# Shaping a minibinder for a DUF2188 domain-containing protein

The target is a DUF2188 domain-containing protein.

Target sequence: MSDTNTAKVAPRAHIRITYTGPVYPHWEIVGTYGEPELIEEFARRAYMRLMYVSLKDSQCRRNRERIKVDAENEGISLEWSPEEVERQPTA

Starting binder sequence: MKKSLKELRKELKKFFKELKEIAKKKGWKAKGEIKEKGFILKKVVFFLYKNKKSKALFIFFPPIDSEEELEFYKKYVREKVEKMIS

The two are predicted to dock like this:
């Protein structure tokens, strides 16, 4: 069985994290497909990393980087909206 | 008029029950969780899903300490849930 390595590892879930602005709720996390229990577990951790930190704080960027690493480790496709949230320039 | 934490929790439980019933009519499952810390509702979560391969939605409430905030977030959350299950 010398099949080429063309098979792709499908994500276990796809999760979109949306910054909804300064009016509550500030964050929305949606699993668009995948294992419901995995989505729930991941979303809870992601929310805890996002809720108590200002978007302008450098800690928020570090927390978002941690969320990205966790998604990669768990086989989760992660999308941020709007995309510029990942490019927050300050602190 | 200020409501106690206990009253706010009770209202939120009623709201989650209402949303769960609406979602169920459309074939969705839902659960809500409420945690408190000190004198506020700190970790309030509504989870919505349909089956193993369907969409899931998490909406997290901020800490809530007033009826006005609760009513605002109930309206927001209802709109999001109705859009998702429609």
């Amino acid at each position: 069985m010398s099949d080429t390595n063309t098979a792709k590892v499908a994500p276990r879930a796809h999760i979109r994290i949306t910054y909804t602005g300064p009016v509550y709720p500030h964050w929305e996390i949606v699993g668009t497909y995948g294992e419901p229990e995995l989505i729930e577990e991941f979303a809870r951790r992601a929310y805890m990393r996002l809720m108590y930190v200002s978007l302008k704080d450098s800690q928020c960027r570090r927390n978002r980087e941690r969320i990205k690493v966790d998604a990669e480790n768990e086989g989760i496709s992660l999308e941020w909206s709007p995309e510029e949230v990942e490019r927050q320039p300050t602190a | 008029m200020k409501k106690s934490l206990k009253e706010l929790r009770k209202e939120l439980k009623k709201f989650f029950k209402e949303l769960k019933e609406i979602a169920k009519k459309k074939g969705w499952k839902a659960k809500g969780e409420i945690k408190e810390k000190g004198f506020i509702l700190k970790k309030v979560v509504f989870f919505l899903y349909k089956n193993k391969k369907s969409k899931a939605l998490f909406i997290f409430f901020p800490p809530i300490d007033s009826e006005e905030e609760l009513e605002f977030y109930k309206k927001y959350v209802r709109e999001k849930v109705e859009k998702m299950i429609s």

Every structure and every change in binding described here is computed, and none is measured.

## The binder's loops and strands

Weaker or stronger: the binder with Asn51 to Ser, Pro63 to Tyr and Lys80 to Arg?

Result: Stronger, by prediction. This variant becomes the reference, the design that subsequent variants build on and are compared with. Loop residue 63 moves from target Met51 to Tyr24, Ser51 grazes target Gly34, and Arg80 in the second helix keeps the salt bridge to target Glu28. No single replacement can be credited.

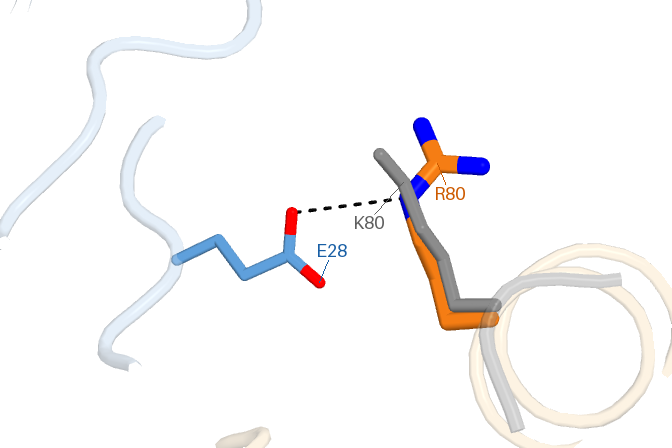
Lys80 to Arg beside target Glu28, with the old side chain gray, the new one orange and the target blue. Each close-up shows one of several predicted models, with close polar atoms joined by dashes; the discussion ignores those that don't recur across predictions.

Does Lys52 to His compromise recognition of the target?

Result: No, predicted recognition is essentially unaffected, and the reference stays. This loop position loses its packing and backbone hydrogen bond with target Gly34, which suggests that they contribute little.

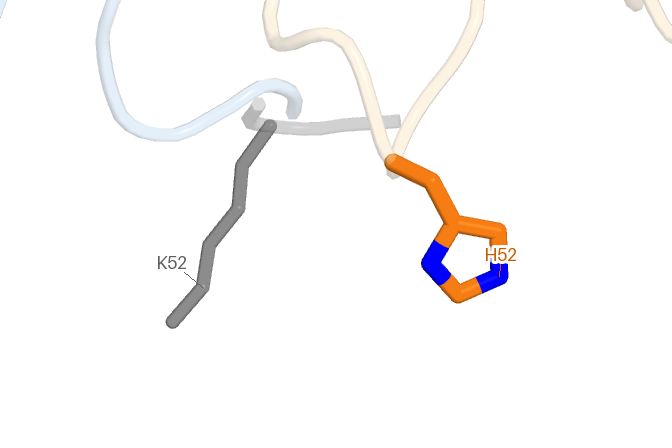
Lys52 to His, with the old binder laid onto the new pose and no target residue near enough to draw.

Would Phe47 to Ala with Ala56 to Asp strengthen the binder's grip?

Result: No, the predicted grip is far weaker. In the reference, Phe47 on the second strand covers target Pro36, Ile39 and Glu40, while Ala56 on the third touches Ile39 and pairs with the Gly31 backbone. The variant cannot be placed reliably. Losing the ring, putting a charge beside nonpolar Ile39, or both could be responsible.

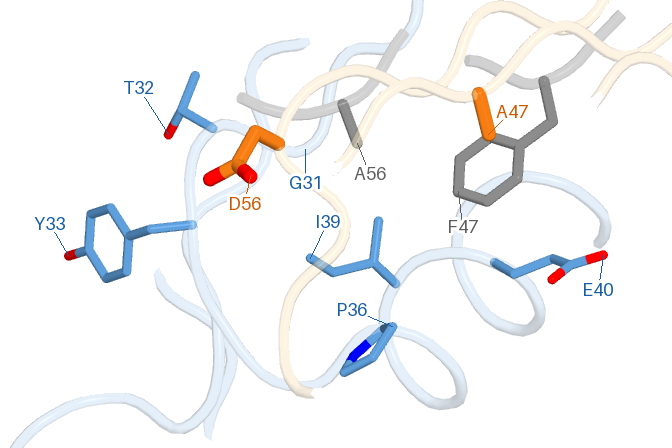
Phe47 to Ala and Ala56 to Asp near target Gly31, Pro36, Ile39 and Glu40.

## The second helix and the sheet

Weaker or stronger: the binder with Glu69 to Lys?

Result: Neither, as modelled, so Glu69 stays. Lysine rests against target Tyr24, which glutamate only brushes, but the closer contact and reversed charge bring no evident benefit.

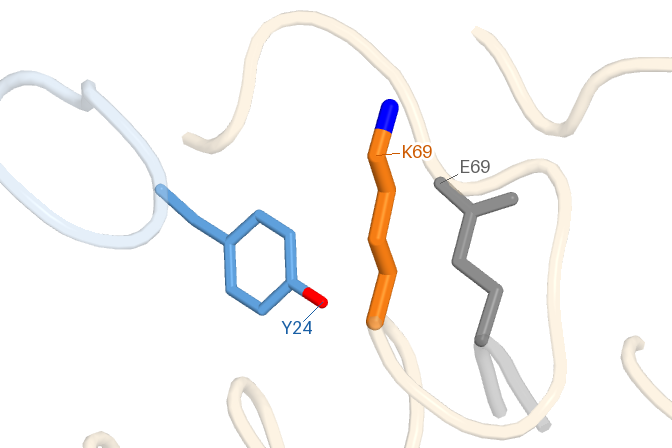
Glu69 to Lys beside target Tyr24.

Does Leu57 to Pro with Phe60 to Leu compromise recognition?

Result: Yes, predicted recognition suffers severely. In the reference, Leu57 lies against target Glu28, and Phe60 against Tyr47 and Met51, with its backbone hydrogen-bonded to Tyr47. No dependable complex emerges for the variant. Proline lacks an amide hydrogen and may distort the third strand, though its effect cannot be separated from that of Leu60.

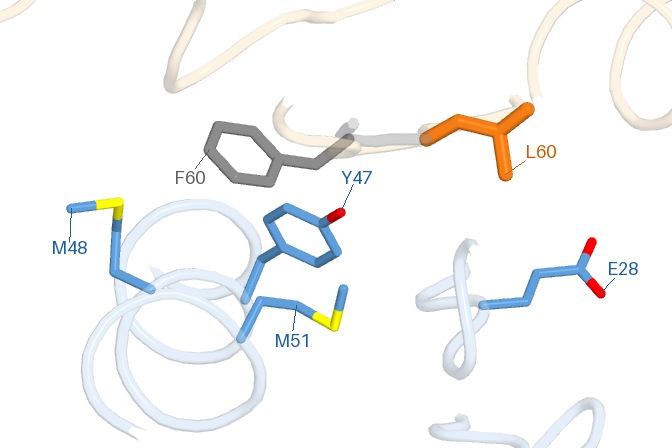
Phe60 to Leu with target Glu28, Tyr47, Met48 and Met51.

Would Tyr49 to His tighten the hold on the target?

Result: No, computed binding stays roughly where it was, and Tyr49 is retained. Either ring reaches from the second strand to target Pro36, which may explain the tolerance, although binder Ala56 loses touch with target Ile39.

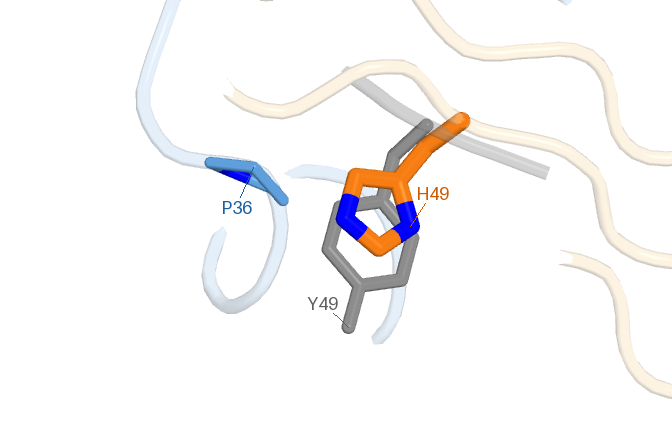
Tyr49 to His beside target Pro36.

Weaker or stronger: the binder with Tyr76 to Phe?

Result: Neither, by prediction, and the reference is unchanged. Both rings sit against target Pro25, so the hydroxyl of this second-helix tyrosine appears dispensable here.

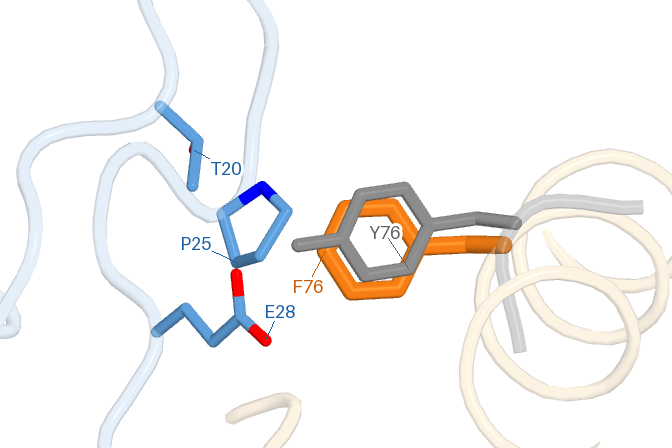
Tyr76 to Phe with target Thr20, Pro25 and Glu28.

## Facing the target's helix

Does Phe58 to His compromise recognition of the target?

Result: Yes, predicted recognition is greatly compromised. Binder Phe58 pairs its backbone with target Ile29 and lays its ring along Glu40, Ala43, Arg44 and Tyr47 of the target's helix. With histidine, the binder's placement becomes uncertain. A smaller, more polar ring probably suits this surface poorly, since even the charged residues offer nonpolar stems for packing.

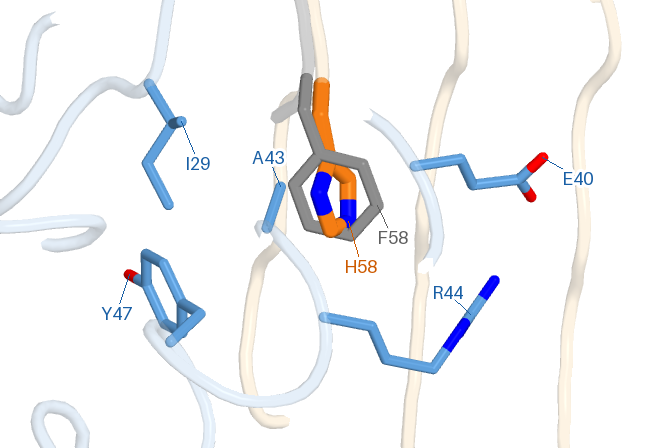
Phe58 to His, laid onto the reference pose, with target Ile29, Glu40, Ala43, Arg44 and Tyr47.

Would Pro62 to Ile strengthen the grip?

Result: No, it weakens the predicted grip. Pro62, in the loop after the third strand, touches target Tyr24 and Met51. The variant has no trustworthy bound arrangement. Isoleucine is also nonpolar, so proline's shape or rigidity may be what matters.

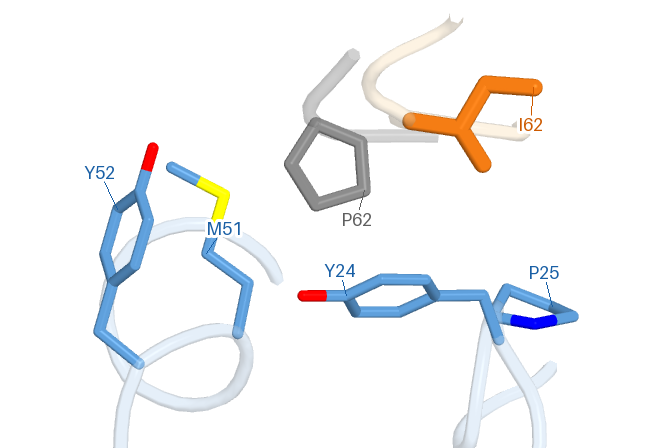
Pro62 to Ile, laid onto the reference pose, with target Tyr24, Pro25, Met51 and Tyr52.

Weaker or stronger: the binder with Phe58 to Arg and Phe60 to Leu?

Result: Far weaker, as computed. The original rings together cover the target's helix from Glu40 to Met51, and the variant's contacts cannot be assigned with confidence. A polar side chain at position 58 is a plausible cause, as with histidine, but Leu60 may contribute.

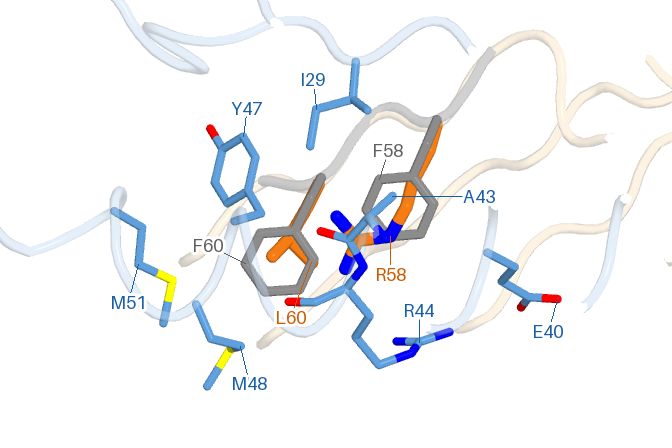
Phe58 to Arg and Phe60 to Leu, laid onto the reference pose, near target Ile29, Ala43, Tyr47 and Met51.

## The binder's helices and third strand

Does Arg9 to Glu with Glu69 to Ser compromise recognition?

Result: No, predicted recognition improves, and this variant becomes the reference. Position 9, in the first helix, has no lasting target contact with either residue. Ser69 settles against target Tyr24, but so does Lys69 without benefit, so that contact alone does not explain the gain. Elsewhere, binder Ser51, Phe60 and Pro62 reach target Pro36, Leu50 and Val53 respectively, while salt bridges to target Glu40 and Arg44 disappear.

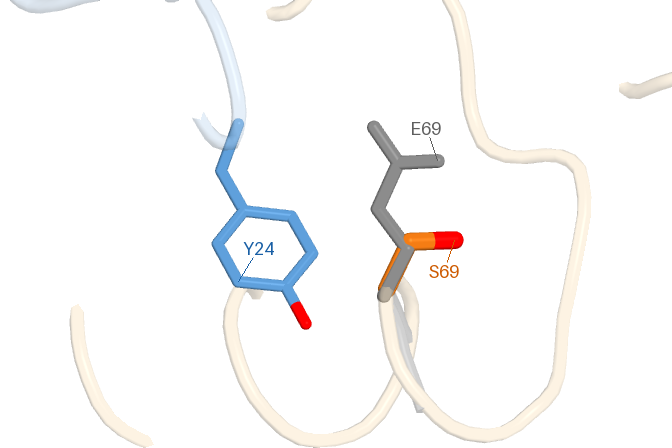
Glu69 to Ser beside target Tyr24, with the old binder laid onto the new pose.

Would Phe60 to Met strengthen how the binder grips the target?

Result: No, the modelled grip weakens. Methionine keeps the backbone hydrogen bond to target Trp27 and the packing with Trp27, Leu50 and Met51, but misses Tyr47. That gap may account for the decline, along with a lost backbone bond between binder Ser54 and target Tyr33.

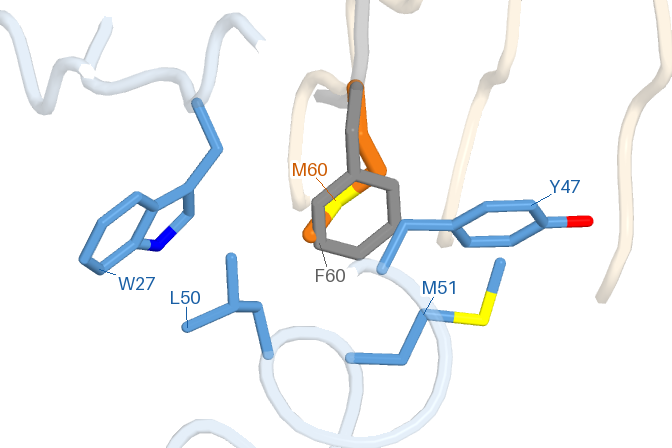
Phe60 to Met among target Trp27, Tyr47, Leu50 and Met51.

Weaker or stronger: the binder with Ala56 to Ser?

Result: Stronger, by prediction, making this the new reference. Serine preserves the backbone bond to target Gly31 and regains contact with Ile39. Salt bridges return from binder Lys31 to target Glu40 and from binder Glu33 to target Arg44, while binder Ser54 releases target Tyr33. A slightly larger, uncharged side chain may seat the strand better.

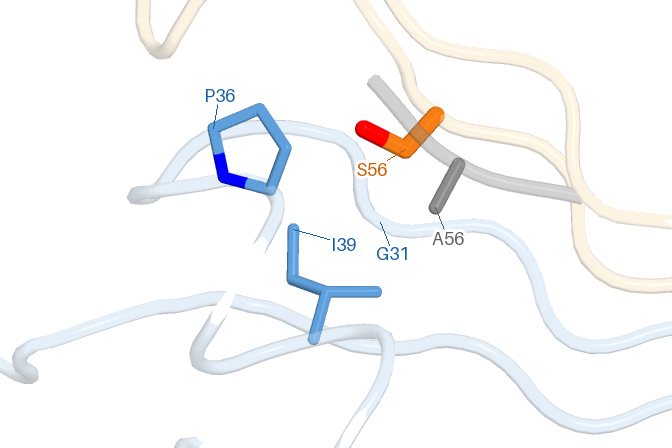
Ala56 to Ser with target Gly31, Pro36 and Ile39.

## Around the target's aromatic residues

Does Phe61 to Asp compromise recognition of the target?

Result: Yes, predicted recognition falls sharply. Phe61, at the end of the third strand, leans on target His26, whereas aspartate only skims Tyr24. Binder Ser69 and Phe72 also lose their packing with target Tyr24. A short, charged group seems a poor partner for this ring-rich patch.

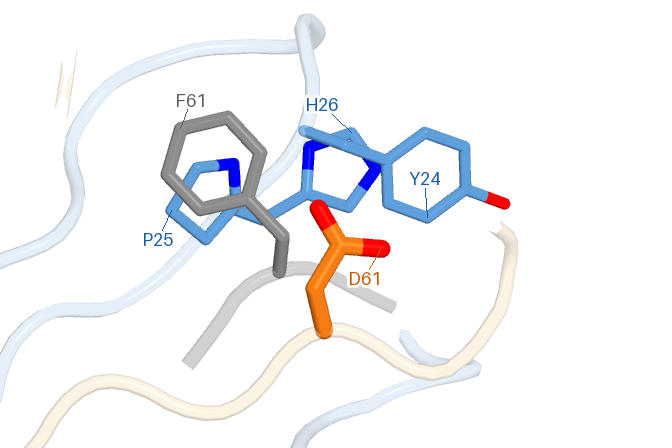
Phe61 to Asp near target Tyr24, Pro25 and His26.

Would Phe60 to Arg strengthen the grip?

Result: No, predicted binding stays about level, and Phe60 remains. Arginine gives up target Trp27, Leu50 and Met51, but lies against Tyr47 and hydrogen-bonds to it through the backbone. Binder Ile59 and Phe61 gain contact with target Pro25, and Phe61 with Tyr24 too. Keeping Tyr47 and adding these contacts may offset the losses.

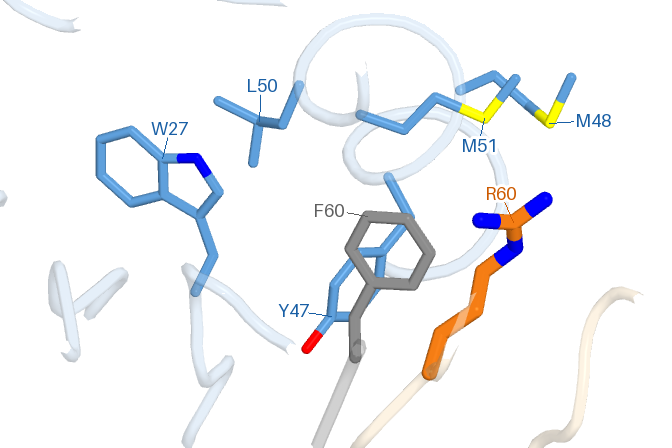
Phe60 to Arg with target Trp27, Tyr47, Leu50 and Met51.

Weaker or stronger: the binder with Phe47 to Val, Phe60 to Tyr and Phe72 to Tyr?

Result: Weaker, as modelled. Binder Val47 no longer reaches target Pro36 or Glu40. Tyr60 adds a hydrogen bond to the target's Met51 backbone but leaves Tyr47, while Tyr72 keeps target Tyr24 and His26. The salt bridges to target Glu40 and Arg44 also vanish. Any of these losses could contribute.

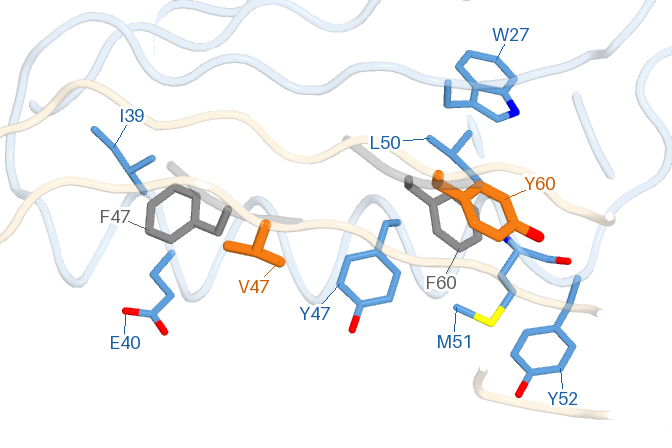
Phe60 to Tyr and Phe47 to Val near target Trp27, Glu40, Tyr47 and Met51.

Do Lys43 to Val, Lys55 to Thr and Phe60 to Trp compromise recognition?

Result: Yes, computed recognition is far poorer. In the binder's loops, Val43 loses target Tyr47 and Met51, and Thr55 only grazes Gly31 and Thr32. Trp60 keeps target Tyr47 and Met51 but loses both packing and backbone pairing with Trp27. Its bulk may displace the strand, though the shorter loop side chains could also be responsible.

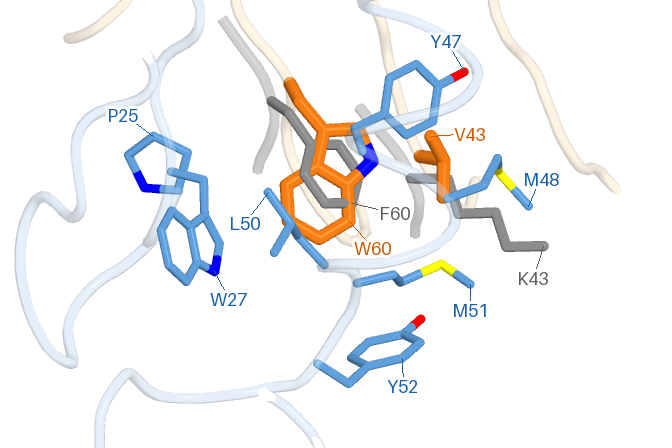
Phe60 to Trp and Lys43 to Val near target Trp27, Tyr47 and Met51.

Would Lys35 to Phe, Phe60 to Leu and Arg80 to Gln strengthen binding?

Result: No, binding is predicted to weaken. Phe35, in a loop, keeps contact with target Tyr47 and removes a positive charge near target Arg44. However, Leu60 falls short of target Leu50 and Met51, and neutral Gln80 cannot form the salt bridge to target Glu28, which also loses its hydrogen bond from binder Tyr76. These losses may outweigh any relief from repulsion.

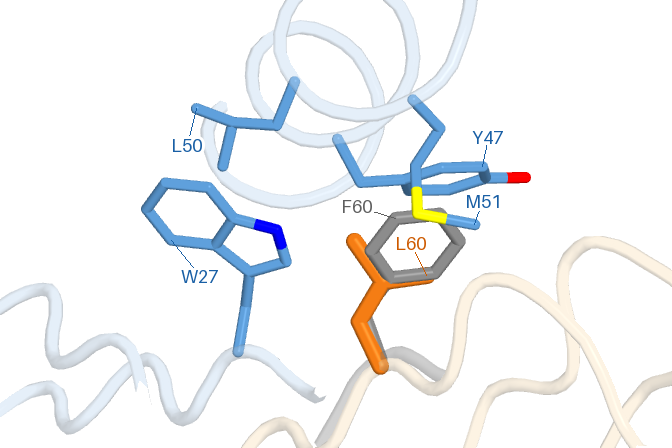
Phe60 to Leu among target Trp27, Tyr47, Leu50 and Met51.

## The whole interface

The best design carries Arg9 to Glu, Asn51 to Ser, Ala56 to Ser, Pro63 to Tyr, Glu69 to Ser and Lys80 to Arg. It is predicted to bind far better than the starting binder, with moderate confidence in the modelled interface.

Final binder sequence: MKKSLKELEKELKKFFKELKEIAKKKGWKAKGEIKEKGFILKKVVFFLYKSKKSKSLFIFFPYIDSEESLEFYKKYVRERVEKMIS

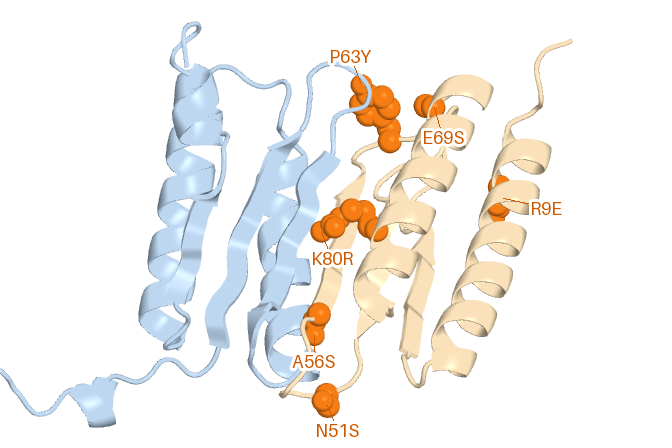
The final complex, with the target pale blue, the binder pale orange and side chains that differ from the start as orange spheres.

What does this target want from a binder?

The predictions favor a strand whose backbone pairs with target Gly31, Ile29 and Trp27 through binder positions 56, 58 and 60. They favor a small, uncharged serine at 56, phenylalanine at 58 against the target's helix, phenylalanine at 61 against target His26, and proline at 62. At 60, phenylalanine spans target Trp27, Tyr47, Leu50 and Met51. Arginine does about as well and methionine worse, so being nonpolar is not the deciding property there.

Around this strand, the favored design keeps binder Phe47 over target Pro36, plus salt bridges to target Glu28, Glu40 and Arg44, though no variant isolates their value. Binder positions 49, 52, 69 and 76 tolerate the replacements tried.

The predictions argue against polar replacements like histidine at 58 or aspartate at 61. Less certainly, because the changes come in combination, they also disfavor a small residue at 47, aspartate at 56, proline at 57, and leucine, tyrosine or tryptophan at 60.